The target is glutaredoxin, from Gammaproteobacteria.

Target sequence: MTRKIFNVDNIHPAIAQQIGGGFEQTIAEVEAAVEQHKIVVVGMAGNPYCKGAKKLLDQAGLSYHYLEYGSYFKQWRKRSALKMWLGWQSLPMVFVDQQFVGGKEDLEALLASGAVKA

Starting binder: SKEEMKEAYALIKEMDDDQEAVDQADIYASMFMAGILSIKQMLRLLKKLRKKARKKRAAKRRNNQ

Here is the predicted structure of the unmutated complex.
């Protein structure tokens, strides 16, 4: 086990209905995109690493689906929910062949190694 | 204000070679949107972050020479 997740059996029933919720649709959007597209990039406006990931894929001639969740001043709760869901603190979040591969620098390394193809 | 938000984006752009700084900037902006920080407190923290990123960039240049 690489990270600790609080055991749901240790949540008192009095507050159980308050745990989670409100972001199931956001997570479902990402899951559906990952299922439907070979390459998915989840990002935000104004983030240079999100732009960098798109540029790397464009330069490699690879198609991708881009999901954008706000900017530094919009939709921060959705981005926080995705970060908690994945256990990853950075944007972009890049998925290839239904696998999370990391951020911009991780994608760059995979492209350089030839592990990512159309 | 619009001017203060433009300043925030400009500060973030100066840190575009530092993923950790960009991640931290997202946190500070989120704290402002959540009402934890005033706009001026957020800008002060972004300026400190830029100073740290500049030091990190300078150290990289020395190591690459």

Every complex described here was modelled, and every verdict on binding is a prediction computed from those models; nothing was measured.

### D18H + Q19N + V22W

The first mutant combined three swaps around the start of the binder's helix 2: D18H, Q19N and V22W. The modelled interface deteriorated badly, so the starting design remained the template. There, binder Asp18 and Gln19 both made backbone hydrogen bonds to the target's Tyr49. The Gln19 side chain also packed against Tyr49 and Ser90 and bonded to the backbone of Leu91, while Val22 rested on Pro48 and Tyr49. With the swaps, the model could not place the binder reliably. Tryptophan's bulk at 22 may have been hard to fit, but the trio cannot be separated.

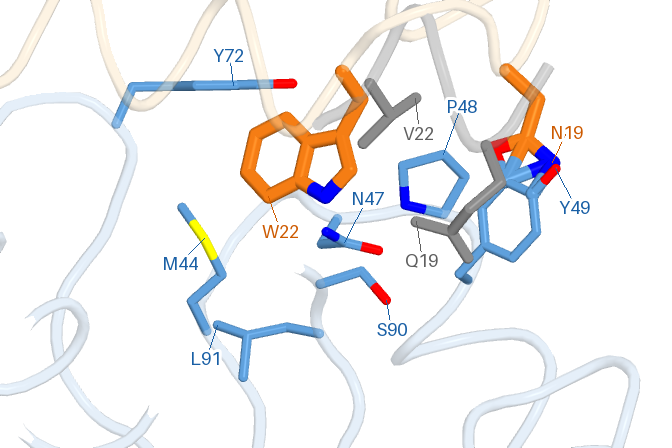
Binder swaps V22W and Q19N near target residues Pro48, Tyr49, Ser90 and Leu91, with the old side chains in gray, the new ones in orange and the target in blue. Only one of the repeated predictions is pictured each time, with dashes for its possible hydrogen bonds; a bond that most other predictions lack is treated as absent in the text.

### V22I + A34E

Next came V22I and A34E, both in helix 2. Together they improved the modelled interface, and this mutant became the new template. Binder Ile22 kept the valine's contacts with the target's Pro48 and Tyr49. Ala34 had only touched the target's Trp76; Glu34 kept that contact, added a hydrogen bond to Trp76 and formed a salt bridge with Arg77. The new pairing of opposite charges is a likely contributor, though V22I was not tested apart from it.

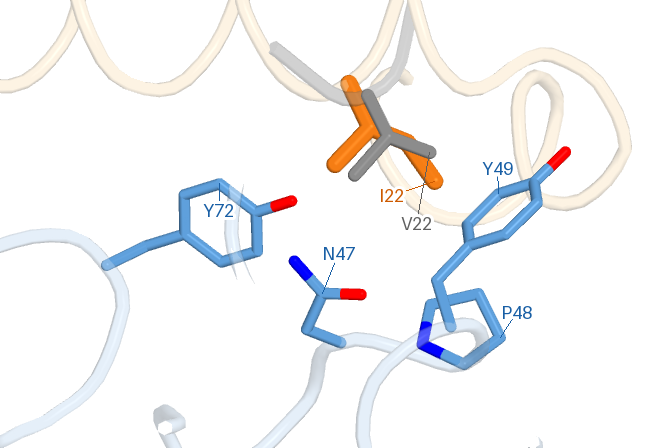
Binder swap V22I beside target residues Pro48 and Tyr49.

### I22E + S30Y

This mutant put a glutamate at binder position 22 and a tyrosine at position 30. The modelled interface became far worse, and the template stayed as it was. Ile22 had been packing on the target's Pro48 and Tyr49, and Ser30, two turns further along helix 2, on Trp76. Neither new side chain received a dependable position. A charged group is probably a poor replacement for a greasy one against Pro48 and Tyr49, but S30Y may have done harm too.

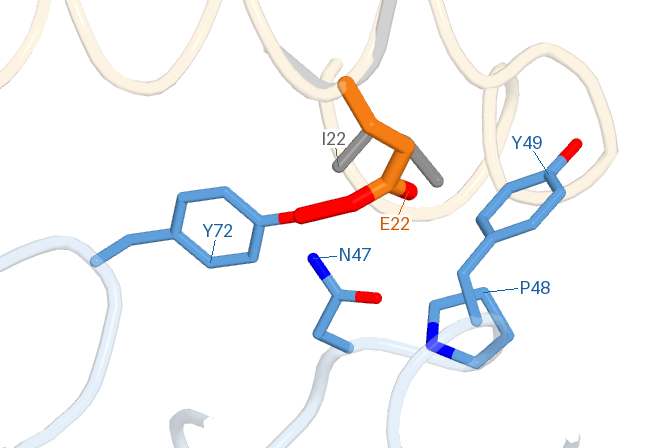
Binder swap I22E beside target residues Pro48 and Tyr49.

### D17P + E34Y

Here D17P, in the loop before helix 2, was paired with E34Y near the helix's far end. A large deterioration was predicted, and the template was kept. Binder Asp17 had made a backbone hydrogen bond to the target's Tyr49, and Glu34 had held Trp76 and Arg77. The model settled on no trustworthy arrangement for the mutant. Tyrosine cannot replace glutamate's negative charge opposite Arg77, which may be part of the cost; proline's share is unknown.

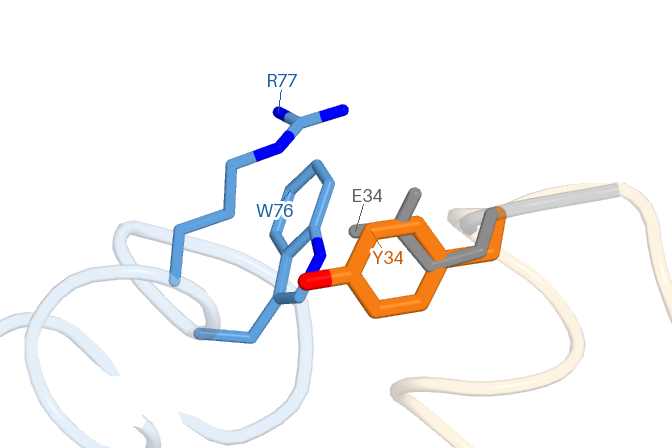
Binder swap E34Y near target residues Trp76 and Arg77.

### D17P + S30M

D17P returned, this time with S30M. Again the modelled interface deteriorated sharply and the template was unchanged. Now, however, the contacts could be read. Binder Pro17 still made its backbone hydrogen bond to the target's Tyr49, and Met30 still packed on Trp76. What disappeared was the neighbouring backbone bond from binder Asp18 to Tyr49. Proline's rigidity may have disturbed the loop, but methionine's extra size remains a possible cause as well.

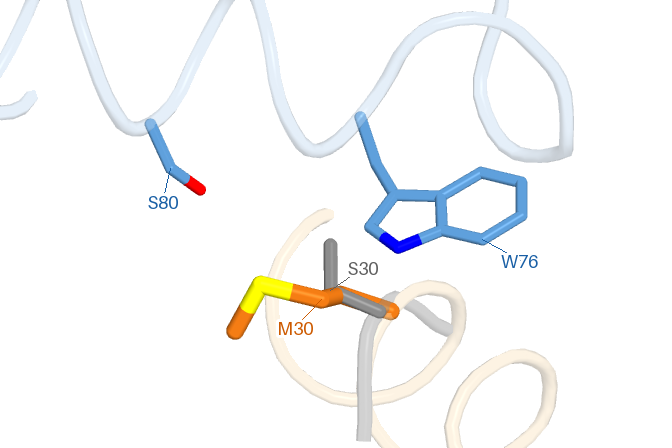
Binder swap S30M beside target residue Trp76, with Ser80 nearby.

### M33Y

A single swap followed: M33Y, in helix 2. It made the modelled interface much worse, so methionine stayed in the template. Binder Met33 had been packing against two aromatic residues of the target, Phe73 and Trp76. No credible placement emerged for Tyr33. With nothing else altered, the loss belongs to this swap. Tyrosine is bulkier and more rigid than methionine, which may make it harder to fit between those two rings.

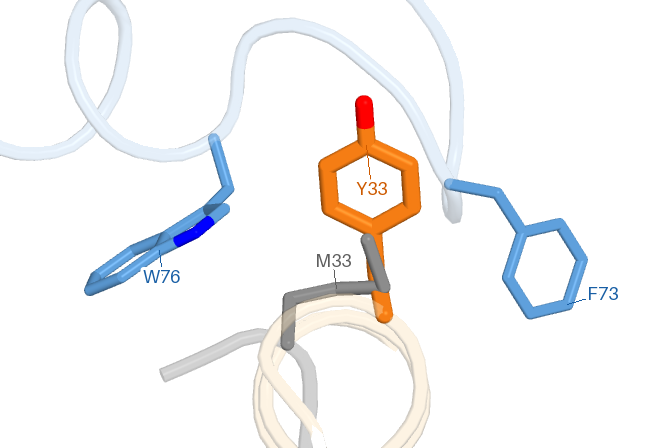
Binder swap M33Y beside target residues Phe73 and Trp76.

### D17F

Position 17 was then tested alone, with D17F. The modelled interface improved, and Phe17 entered the template. The recorded contact was the same before and after: a backbone hydrogen bond from the binder's loop to the target's Tyr49. That bond does not depend on the identity of the side chain, so it cannot account for the gain. The contacts leave the improvement unexplained, although they show that a large aromatic residue can be accommodated here.

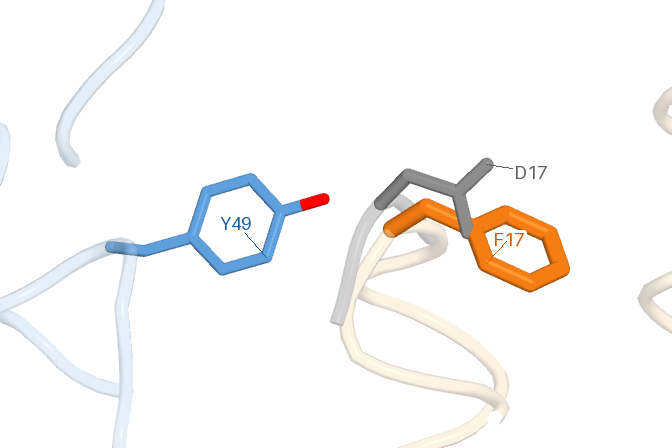
Binder swap D17F beside target residue Tyr49.

### Y9W + E34Q

This mutant joined Y9W, in helix 1, to E34Q, in helix 2. The modelled interface deteriorated, though less severely than in the worst cases, and the template was retained. Binder Tyr9 had packed on the target's Phe73 and hydrogen-bonded to the backbone of Tyr72. Trp9 lost that bond but spread over Ser71, Tyr72 and Phe73. Gln34 kept only its packing on Trp76, giving up the hydrogen bond there and the salt bridge with Arg77. Losing the charge probably hurt, but the two swaps were not separated.

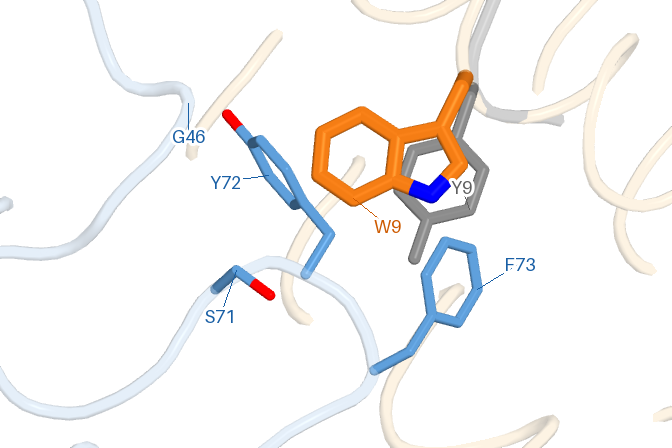
Binder swap Y9W near target residues Ser71, Tyr72 and Phe73.

### I22F + S30A

I22F and S30A were tried together in helix 2. The result was a much poorer modelled interface, and neither swap was carried forward. In this template, binder Ile22 packed on the target's Tyr49. Phe22 gave up that contact for Asn47, Pro48 and Tyr72, and its backbone hydrogen-bonded to Tyr72. Ala30 went on packing against Trp76, as Ser30 had. More contacts at position 22 therefore did not mean a better prediction; phenylalanine's greater size may have forced an unfavourable shift.

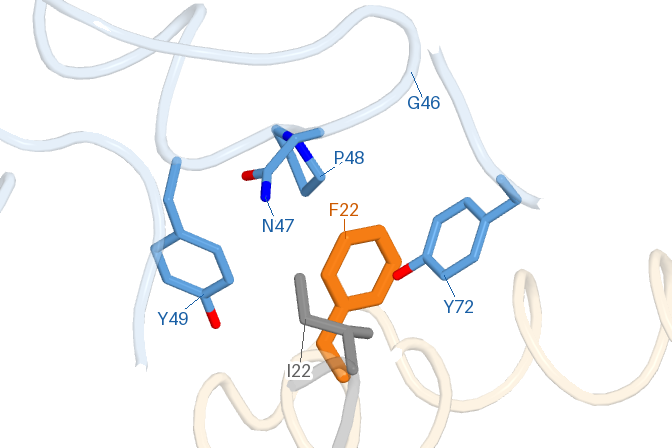
Binder swap I22F among target residues Asn47, Pro48, Tyr49 and Tyr72.

### Q19L + A29N + M33T

Three helix 2 swaps came next: Q19L, A29N and M33T. They greatly weakened the modelled interface, leaving the template intact. Binder Gln19 had bonded to the target's Tyr49 through its backbone and to the backbone of Leu91 through its side chain. Ala29 had packed on Phe73, and Met33 on Phe73 and Trp76. None of the replacements could be placed with confidence. Leucine cannot make glutamine's side-chain hydrogen bond, a plausible loss, but any of the three could have been decisive.

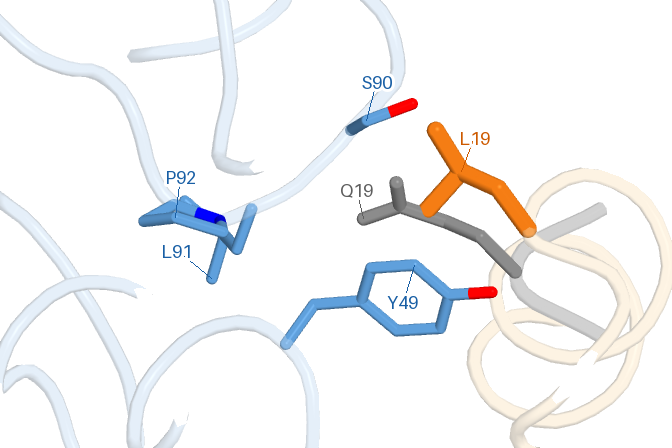
Binder swap Q19L near target residues Tyr49, Ser90 and Leu91.

### S30A

S30A was then examined by itself. The modelled interface held about level, so the template kept its serine. Binder Ser30 and Ala30 both packed on the target's Trp76, and no other contact changed. The serine hydroxyl had no recorded hydrogen bond to the target, which fits its removal costing little. This also makes I22F the likelier source of the trouble when those two swaps were combined.

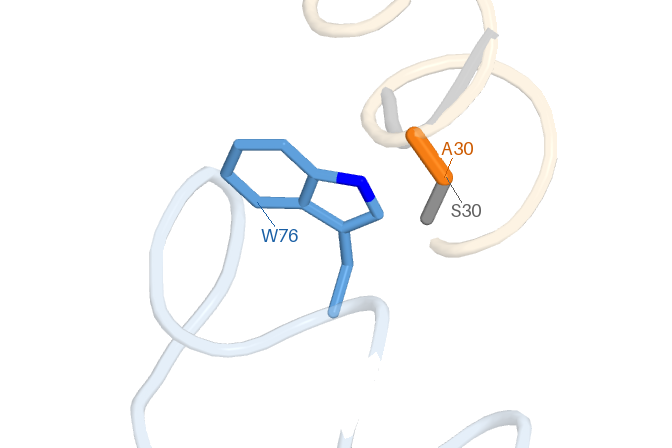
Binder swap S30A beside target residue Trp76.

### Q19E + E34T

Q19E and E34T altered the two ends of the binder's helix 2 contact surface. The modelled interface deteriorated heavily, and the template stood. Gln19 had been serving the target's Tyr49 and Leu91, while Glu34 held Trp76 and Arg77. In the mutant, neither residue had a dependable pose. Threonine carries no charge to pair with Arg77, which probably mattered, but the effect of adding a charge at position 19 cannot be told apart from it.

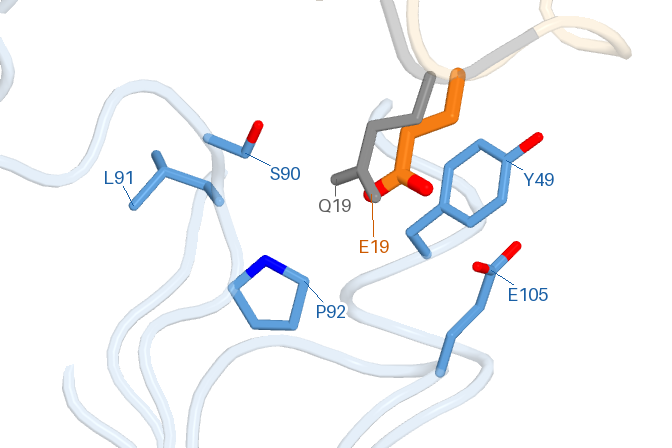
Binder swap Q19E near target residues Tyr49, Ser90 and Leu91.

### A25I

A25I enlarged a small helix 2 side chain that had no steady contact with the target. The modelled interface was essentially unchanged, and alanine stayed in the template. Binder Ile25 did pack on the target's Tyr72. Nearby, binder Ile22 and Ala29 also reached Tyr72, and Ile12 reached Phe73. These added greasy contacts brought no clear predicted benefit, and the contact list does not say why.

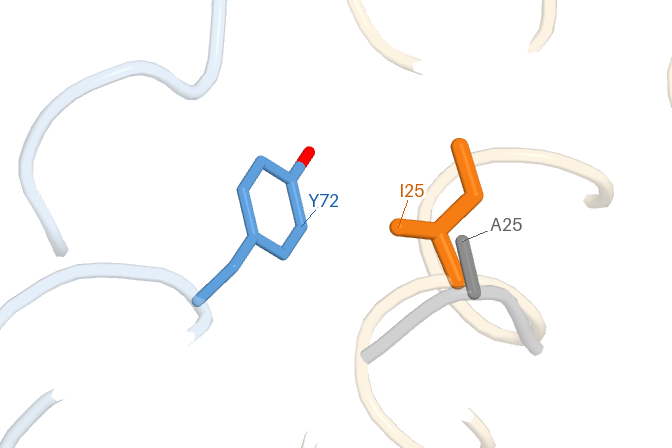
Binder swap A25I beside target residue Tyr72.

### Q19Y

Q19Y gave position 19 a test of its own. The modelled interface became far worse, and the template kept glutamine. Binder Tyr19 preserved the backbone hydrogen bond to the target's Tyr49 and the packing there, and it gained packing and a hydrogen bond at Ser90. It lost the side-chain bond to the backbone of Leu91, while binder Ile22 picked up Pro48. Tyrosine's bulk, together with the lost Leu91 bond, may outweigh what was gained.

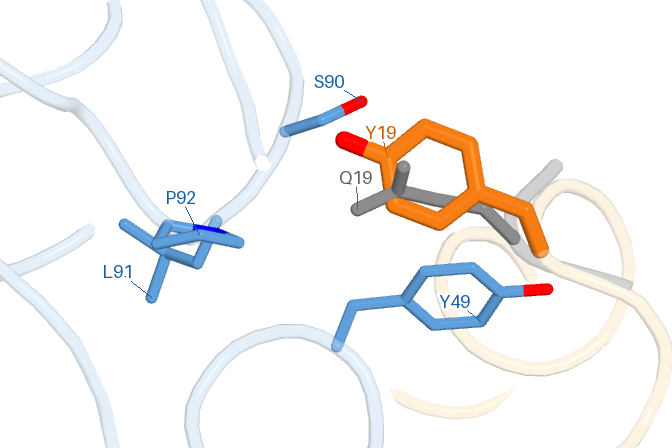
Binder swap Q19Y near target residues Tyr49, Ser90 and Leu91.

### M15F + D16H + Q19P

This mutant changed the end of helix 1, the loop and the start of helix 2 with M15F, D16H and Q19P. The modelled interface deteriorated strongly; the template did not change. Binder residue 15 had no steady target contact in either form. His16 kept Asp16's packing on the target's Pro48 and added a backbone hydrogen bond to Tyr49. Pro19 retained only packing on Tyr49, losing both of glutamine's hydrogen bonds. That loss is the likeliest reason, though the swaps were not isolated.

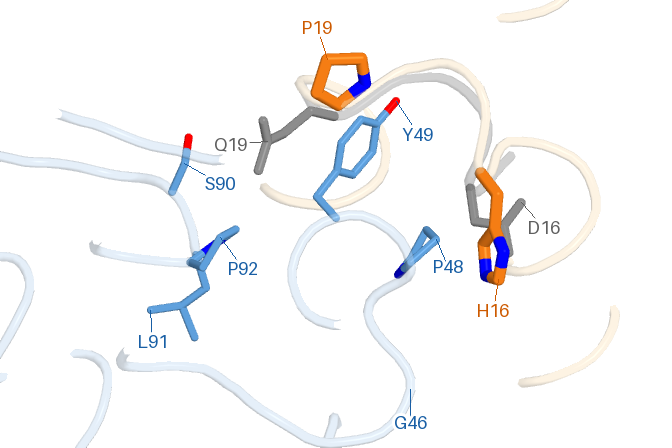
Binder swaps Q19P and D16H near target residues Pro48, Tyr49 and Leu91.

### A8S + A25I + S30A

A25I and S30A came back together, joined by A8S in helix 1. The modelled interface improved, and all three swaps entered the template. Binder Ala8 had packed on the target's Phe73; Ser8 made no steady contact. Ile25 again packed on Tyr72, and Ala30 stayed on Trp76. Binder Ile12 gained Phe73, and Ile22 gained Asn47 and Tyr72. Since A25I and S30A had each been neutral alone, the gain came from A8S or from the combination, and the contacts do not settle which.

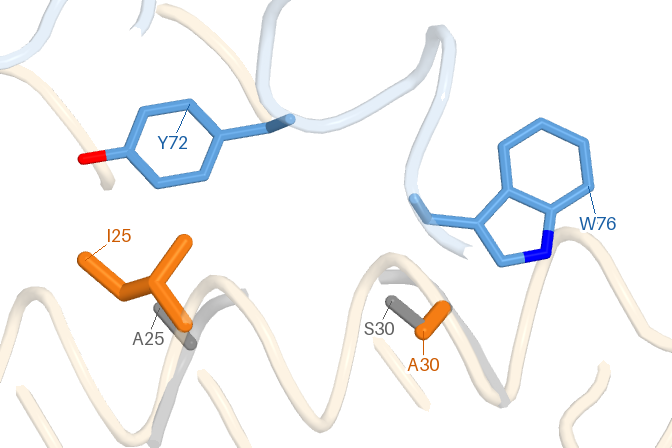
Binder swaps S30A and A25I near target residues Trp76 and Tyr72.

### D23A + E34I + N63H

D23A and E34I, in helix 2, were combined with N63H in helix 3. The modelled interface collapsed in quality, and the template was kept. Binder Asp23 had packed on and hydrogen-bonded to the target's Ser90, while Glu34 had bonded to Trp76 and Arg77. Asn63 had no steady contact. The mutant's pose was too uncertain to interpret. Alanine and isoleucine removed two polar side chains that had been bonding to the target, a probable cost whose division is unknown.

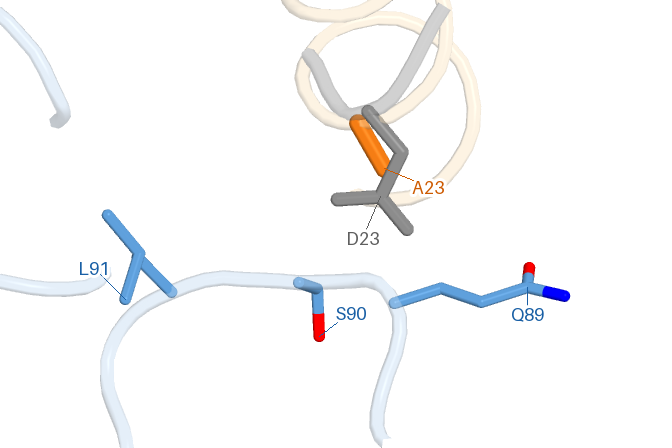
Binder swap D23A beside target residue Ser90, with Gln89 and Leu91 nearby.

### I12Y

I12Y changed one helix 1 residue. It caused a large deterioration in the modelled interface, and isoleucine remained in the template. Binder Ile12 had packed on the target's Tyr72 and Phe73. Tyr12 kept Tyr72, adding a hydrogen bond to it and another to the backbone of Gly46, with packing on Gly46 and Pro48, but it lost Phe73. Binder Asp16 lost Pro48, and Ile22 exchanged Asn47 and Tyr72 for Pro48. The larger side chain probably displaced its neighbours.

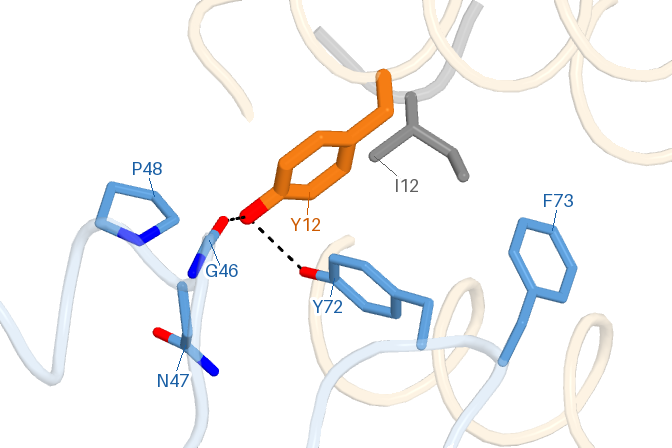
Binder swap I12Y among target residues Gly46, Pro48, Tyr72 and Phe73.

### Y9A + M33I + E34L

The last mutant combined Y9A in helix 1 with M33I and E34L in helix 2. The modelled interface became far worse, and the template was left alone. Binder Tyr9 had packed on the target's Phe73, Met33 on Phe73 and Trp76, and Glu34 had bonded to Trp76 and Arg77. No reliable pose replaced them. Leucine cannot form the salt bridge with Arg77, and alanine offers far less surface to Phe73; either could have contributed.

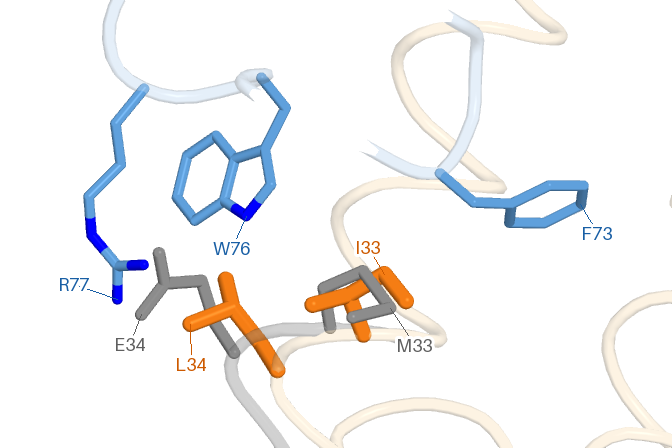
Binder swaps E34L and M33I near target residues Phe73, Trp76 and Arg77.

### What this target wants from a binder

The best design overall was the template carrying V22I, A34E, D17F, A8S, A25I and S30A. Its modelled interface was far better than that of the start.

Final binder: SKEEMKESYALIKEMDFDQEAIDQIDIYAAMFMEGILSIKQMLRLLKKLRKKARKKRAAKRRNNQ

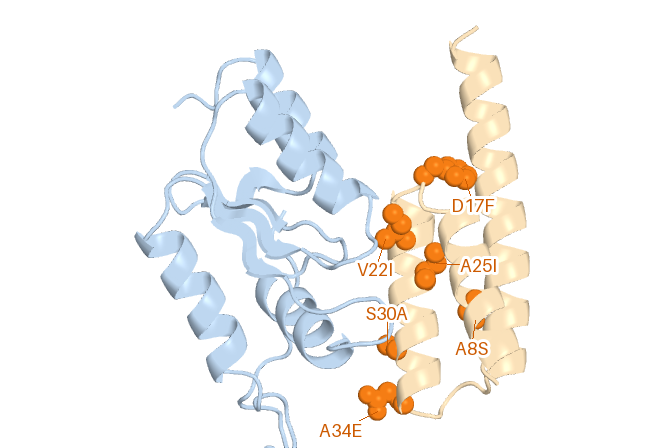
The whole final complex, with the target in pale blue, the binder in pale orange and the side chains that differ from the start as orange spheres.

The predictions favor a greasy face on the binder, set against the target's Tyr72, Phe73 and Trp76 and edged with a few exact polar contacts. Isoleucine suits position 12, where tyrosine alone did badly. Methionine suits position 33: tyrosine failed alone, and threonine and isoleucine failed in company. At position 22, isoleucine is favored over tryptophan, glutamate and phenylalanine, though each of those was tested with other swaps. Tyrosine at position 9 is also worth keeping, on similarly mixed evidence.

Glutamine at position 19 looks hard to replace. Tyrosine failed there alone, while asparagine, leucine, glutamate and proline all sat in losing combinations. Glutamate at 34 pairs with the target's Arg77, and every mutant that removed it fared worse, always alongside another swap. Aspartate at 23, bonded to Ser90, deserves the same caution. Aspartate at 26 forms salt bridges with Arg79 and Lys83 and was never varied, so its importance is only inferred.

There is more freedom elsewhere. Position 30 accepts serine or alanine, while tyrosine and methionine appeared only in losing mutants. Isoleucine is tolerated at 25. Phenylalanine is favored at 17, whereas proline there was in two poor mutants. Above all, a longer contact list is no guarantee: I12Y and Q19Y both gained contacts and were still predicted to be much worse.